# Editing a nanobody against an AraC/XylS-type helix-turn-helix protein

The target is an HTH AraC/XylS-type domain-containing protein from Actinomycetes.

Target sequence: MGHLPARRPAALDRLAERAGLSSRSLARRFTEQLGTSPGKWLLRQRLDAARVMLEQTDLPVETIATRVGLTSAVNLRRRFRAYLGTTPGAYRRTFGQP

Starting nanobody, numbered sequentially along the chain like the target: QVQLVESGGGLVQAGGSLRLSCAASGLIFRLYAMGWFRQAPGKEREFVAAINRGGRTLYADSVKGRFTISRDNSKNTQYLQMNSLKPEDTAVYYCAASRGPRSPFITRLGYWGQGTQVTVSS

All structures here are predictions, and every effect on binding is computed from them rather than measured.

## The three binding loops

Step 1 makes Y32H+G54H+P104I, one edit in each of the binder's CDR loops. None of the old residues has a steady target contact. Computed binding goes down, and the starting sequence remains the working design. The model cannot place the variant confidently, and lost contacts do not explain why; altered loop shape might.

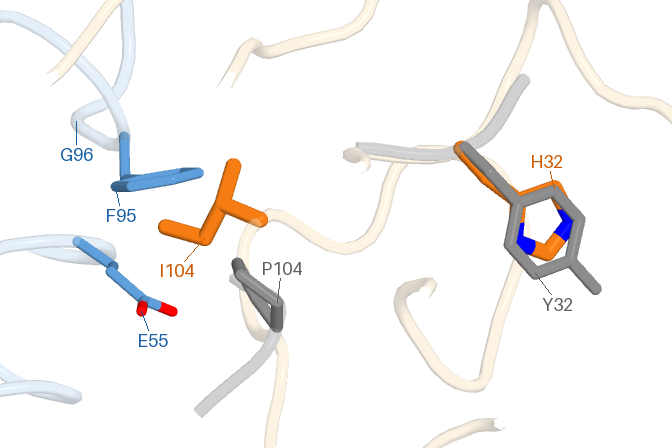
Binder edits P104I and Y32H, overlaid on the earlier pose with target E55, F95 and G96; old side chains are gray, new ones orange and target residues blue. Here and below, any dashes link polar atoms that lie close in one sampled model; some don't hold up in repeat predictions, and the text doesn't count them.

Step 2 tries L58G+Y59L+R102Q. Binder L58 rests against target T86, A90, Y91, T94 and F95, while Y59 grazes target G85 and T86, and R102 grazes target E55 and Q97. The edits are predicted to destabilize the complex, and no reliable pose emerges. Glycine would leave that largely nonpolar patch uncovered, a plausible cause.

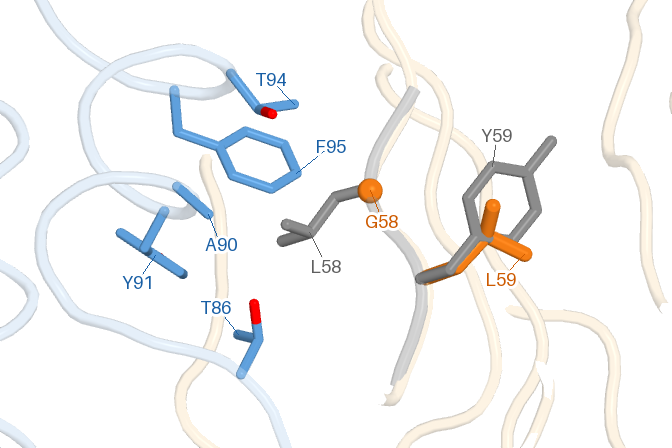
L58G and Y59L, overlaid on the earlier pose with target T86, A90, Y91, T94 and F95.

Step 3 is Y59V+P101N+I106E. Binder Y59 brushes target G85 and T86, P101 has no steady partner, and I106 brushes target R51. Computed binding goes up, so this becomes the working design. V59 has no steady contact, N101 grazes target F95 and P98, and the unedited binder S103 now packs against target Y91. E106 touches target R51 only lightly, but their opposite charges may help.

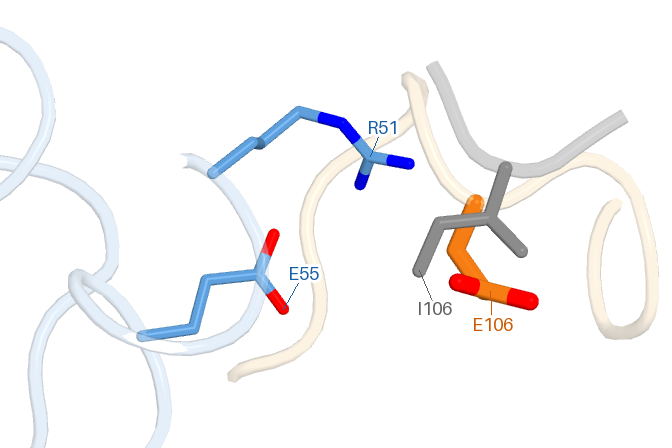
I106E with target R51 and E55.

## CDR2 and CDR3 around target Y91, T94 and F95

In step 4, A33S+N52G+R56N, binder A33 starts in light contact with target F95, while N52 and R56 hydrogen-bond to the backbone of target T94 and R93, respectively. The variant is less likely to bind, by the model, and its placement is uncertain. Glycine cannot supply a side-chain hydrogen bond, and asparagine may be too short to replace arginine.

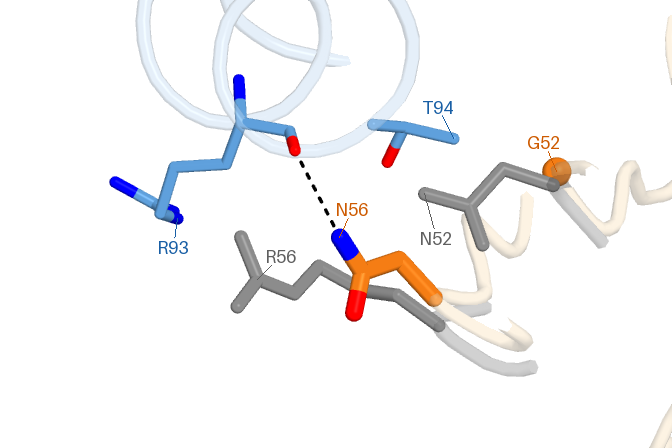
R56N and N52G with target R93 and T94.

Step 5 combines T57F+L58F+S103D. Binder T57 grazes target T94, and L58 covers its patch. S103 hydrogen-bonds to target E55 and Y91 and packs against target Y91 and F95. Computed binding falls sharply, with no dependable pose. The rings may not fit, and aspartate would bring a negative charge close to target E55.

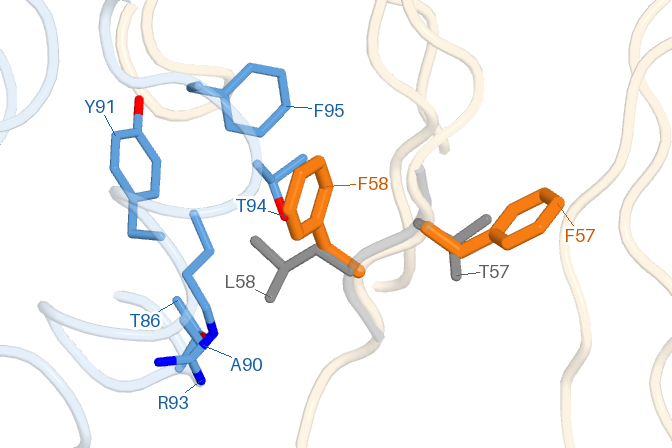
L58F and T57F, overlaid on the earlier pose with target T86, A90, Y91, R93, T94 and F95.

N52T+L58K+S103R, step 6, replaces the binder's hydrogen-bond partner for target T94, the leucine on the patch, and the serine against target Y91. The set is predicted to diminish binding greatly, and the model finds no convincing arrangement. Since S103 has now given way to either charge with similar results, its small size may be what matters.

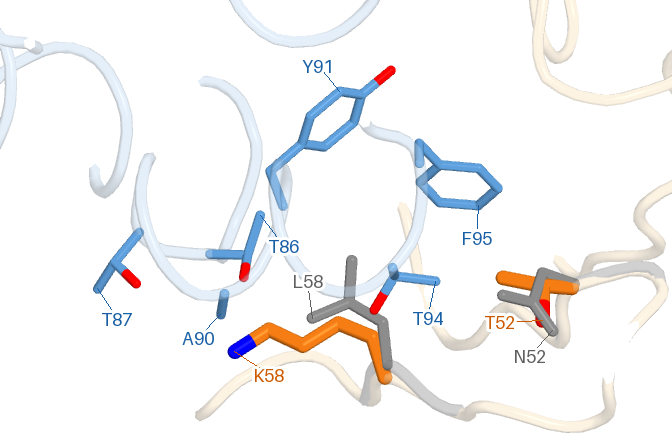
L58K and N52T, overlaid on the earlier pose with target T86, T87, A90, Y91, T94 and F95.

Step 7 makes L58S+R102N+F105Q. Besides the patch-covering L58, it alters binder R102, which skims target E55 and F95, and F105, which lies against target R51, L84 and Y91. The complex is predicted to be strongly destabilized and has no trustworthy pose. Polar replacements for the leucine and phenylalanine probably sacrifice hydrophobic packing.

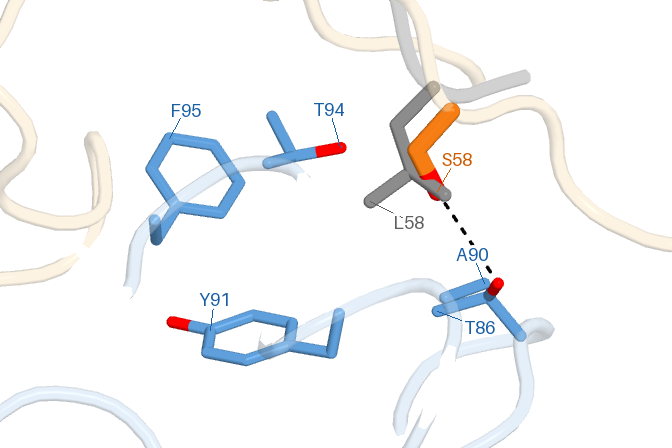
L58S with target T86, A90, Y91, T94 and F95.

Step 8 tests N52V+P104I+F105V. Binder N52 bonds to target T94, P104 now packs against target F95, and F105 meets target R51, L84 and Y91. By the model, binding becomes far less likely, and the pose is unresolved. Hydrophobicity alone seems insufficient: valine offers neither an amide nor a broad ring, and isoleucine lacks proline's backbone constraint.

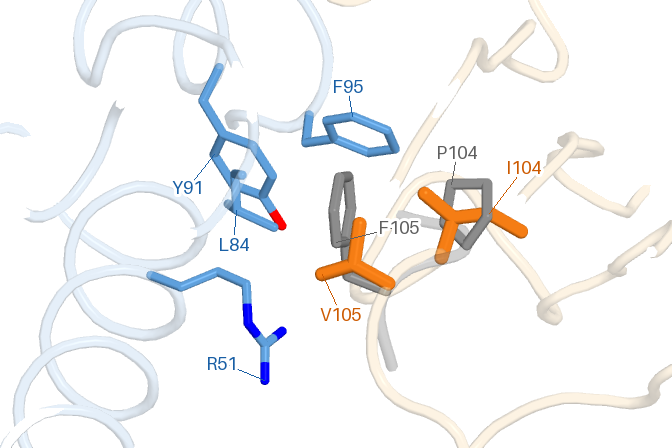
F105V and P104I with target R51, L84, Y91 and F95.

## The rim and center of the interface

Step 9 introduces R30S+V59I+R102T. Binder R30 and V59 have no steady contacts, and R102 skims target E55 and F95. The edits are predicted to boost binding and join the working design. T102 grazes target E55, while S30 and I59 have no steady partner. The contacts do not explain the gain, though shedding positive charge may suit this arginine-rich target.

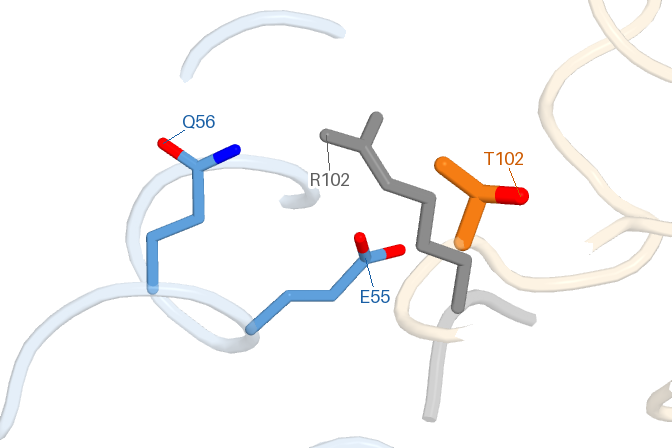
R102T with target E55 and Q56.

Step 10, N52R+S103R+F105Q, changes binder residues that hydrogen-bond to target T94, hydrogen-bond to target E55 and Y91, and pack against target R51, L84 and Y91, respectively. Computed binding drops steeply, leaving no credible pose. Long arginines may crowd sites that hold compact polar residues.

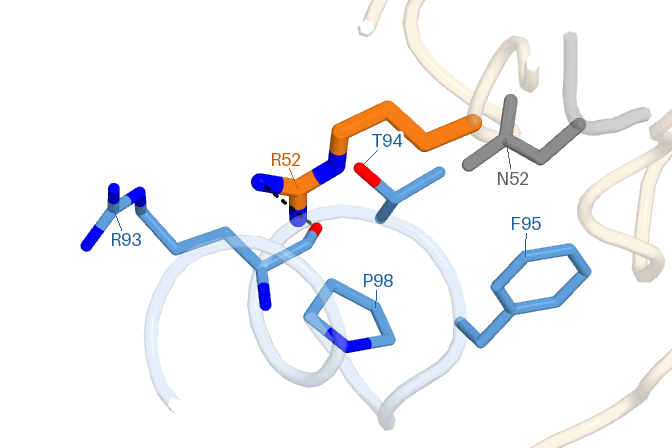
N52R with target R93, T94, F95 and P98.

Step 11 brings A33W+R56T+F105L. Binder A33 brushes target F95, R56 now rests on target T94, and F105 holds its usual contacts. The variant is much less likely to bind, by the model, which cannot settle on its position. Tryptophan may be too bulky, while the other replacements may be too short.

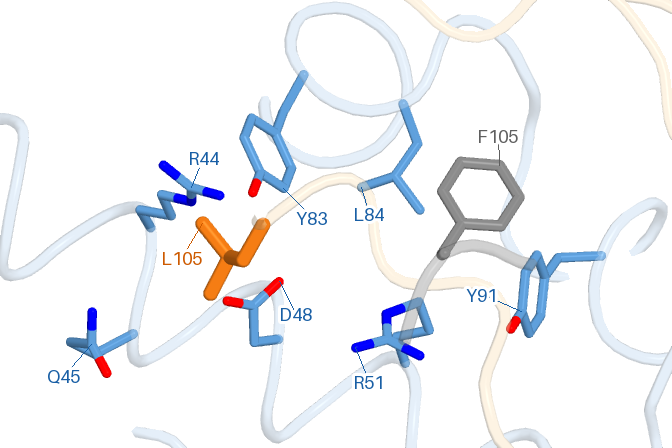
F105L, overlaid on the earlier pose with target R44, D48, R51, Y83, L84 and Y91.

In step 12, L58Y+S103R+F105L, all three original binder residues touch target Y91. A large destabilization of the complex is predicted, again without a reliable pose. Reshaping several side chains around one target ring probably spoils their joint fit.

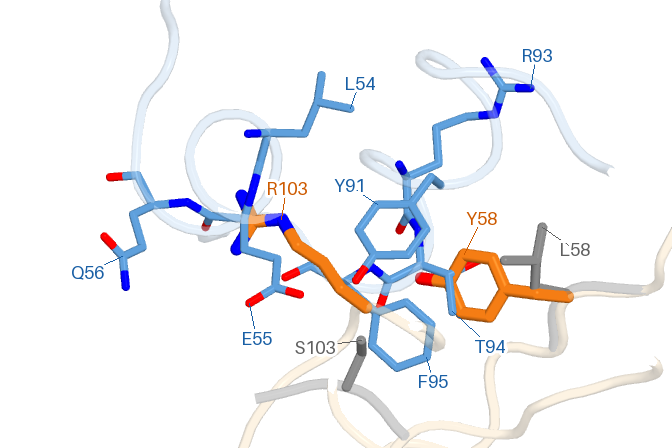
L58Y and S103R, overlaid on the earlier pose with target E55, Y91, R93, T94 and F95.

Step 13 makes L31S+A33S+G110T. Of the old binder residues, only A33 reaches the target, lightly at F95. Computed binding rises, and the edits are carried forward. S33 keeps that light touch, while S31 and T110 make no steady contact, so any benefit is probably indirect. A33S also appeared in step 4, which suggests that its companions caused that loss.

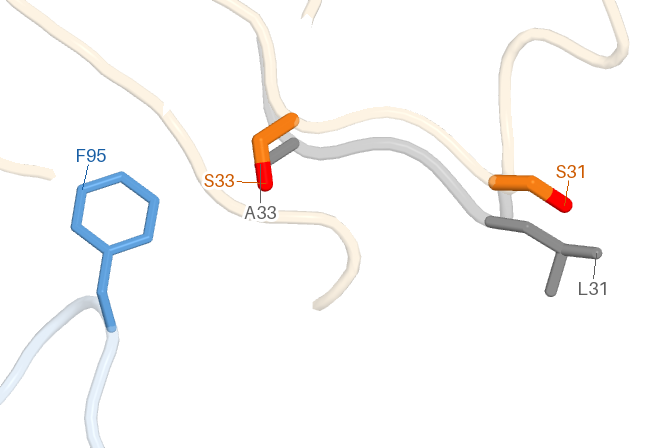
A33S and L31S with target F95.

## The faces beside target R51 and T94

Step 14 is N52F+S103D+F105G. Binder N52 now packs against target T94 and F95 as well as making its hydrogen bond. S103 bonds to target Y91, and F105 lies on target R51, L84 and Y91. The edits are predicted to diminish binding severely, and the pose is uncertain. Losing both the amide and the F105 ring probably weakens the two loops' grip.

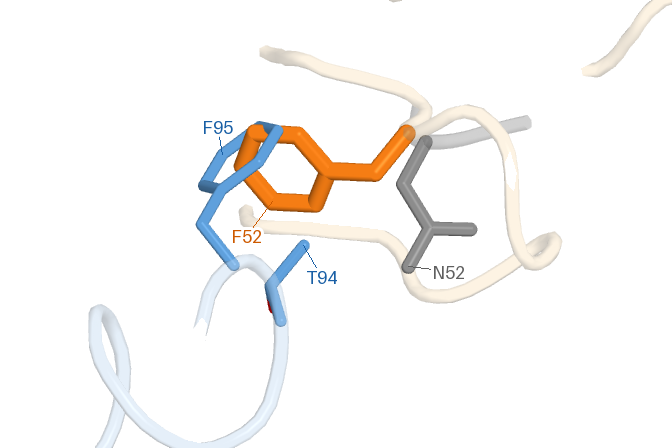
N52F, overlaid on the earlier pose with target T94 and F95.

Step 15 tries T57Y+N101S+F105L. The backbone of binder T57 hydrogen-bonds to target T94, N101 grazes target E55, and F105 spans target R51, L84 and Y91. Computed binding goes far down. Here the new contacts can be read: Y57 keeps the backbone bond, S101 grazes target F95, and L105 packs only against target Y91. Leucine's lost packing against target R51 and L84 is the likeliest cause, though it is not isolated.

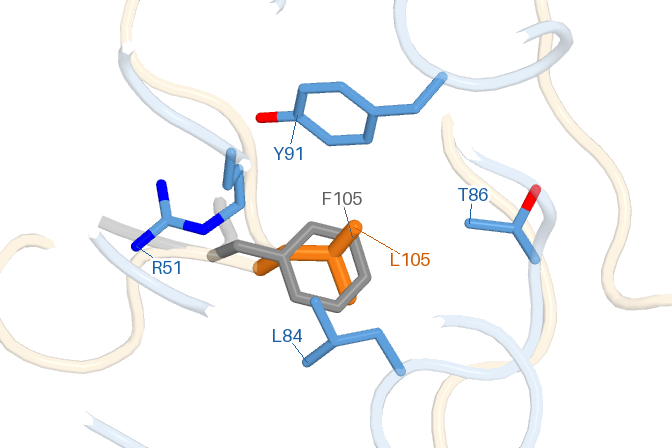
F105L with target R51, L84, T86 and Y91.

Step 16 applies N52D+L58R+E106P. Binder N52 bonds to target T94, L58 covers its patch, and E106 now forms a salt bridge with target R51. The model rates binding far less likely and gives no firm pose. Proline cannot form the bridge, aspartate lacks asparagine's hydrogen-bond donor, and arginine probably fits the patch poorly.

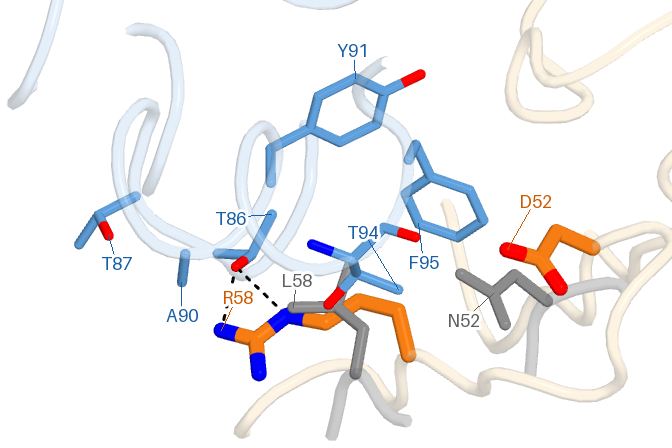
L58R and N52D with target T86, T87, A90, Y91, T94 and F95.

Step 17, T57Q+L58M+S103R, alters the binder's backbone-bond partner for target T94 and two residues packed against target Y91 and F95. It is predicted to destabilize the complex greatly, with no dependable placement. Methionine is a mild substitute for leucine, but S103R accompanies a large loss each time it appears, so methionine cannot be judged separately.

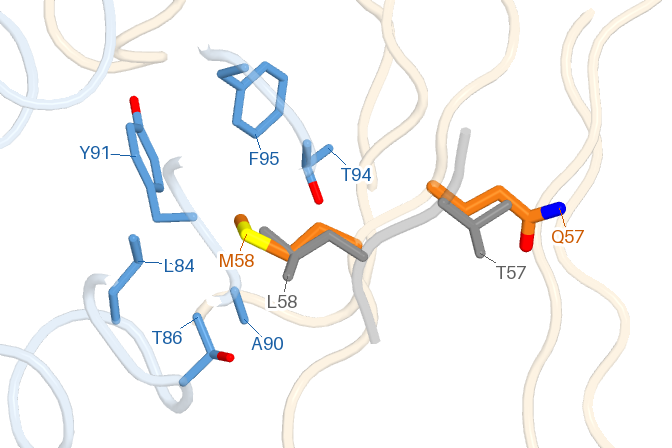
L58M and T57Q with target L84, T86, A90, Y91, T94 and F95.

Step 18 makes S103D+F105Y+E106D, at binder residues that bond to target Y91, pack against target R51, L84 and Y91, and pair with target R51, respectively. Computed binding plunges, and no clear pose remains. An added hydroxyl or a shorter acid could disturb the fit, but the recurring S103D may be enough.

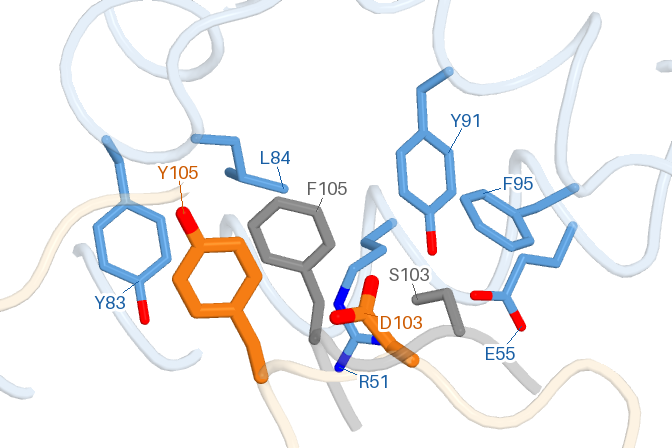
F105Y and S103D, overlaid on the earlier pose with target R51, E55, Y83, L84, Y91 and F95.

## What the target wants

The best design overall comes from step 13 and carries R30S+L31S+A33S+Y59I+P101N+R102T+I106E+G110T. It is much more likely to bind than the start, by the model, although its predicted interface is only moderately confident.

Final sequence: QVQLVESGGGLVQAGGSLRLSCAASGLIFSSYSMGWFRQAPGKEREFVAAINRGGRTLIADSVKGRFTISRDNSKNTQYLQMNSLKPEDTAVYYCAASRGNTSPFETRLTYWGQGTQVTVSS

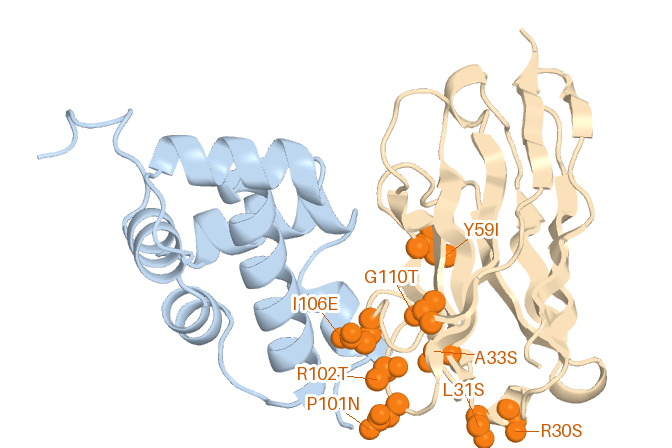
The final complex, with the target pale blue, the binder pale orange and side chains that differ from the start as orange spheres.

The predictions favor close hydrophobic packing around target Y91 and F95. Binder L58 covers the patch running from target T86 to F95, F105 spreads its ring over target R51, L84 and Y91, and A50 and P104 rest on target F95. Compact polar side chains suit binder positions 52 and 103, with asparagine bonding to the backbone of target T94 and serine to target Y91. Binder R56 and the backbone of T57 add hydrogen bonds to target R93 and T94.

Acidic residues meet the surrounding positive charges: binder E44 pairs with target K40 and R44, D61 with target R81, and E106 with target R51. The first two are framework residues that were never varied.

Because edits always came in groups, individual preferences remain inferences. Still, every variant that changed binder N52, L58, S103 or F105 lost computed binding, and every gain came from editing residues with little or no target contact. The predictions favor refining that periphery while avoiding bulk or charge at binder positions 52 and 103 and preserving the shapes of L58 and F105.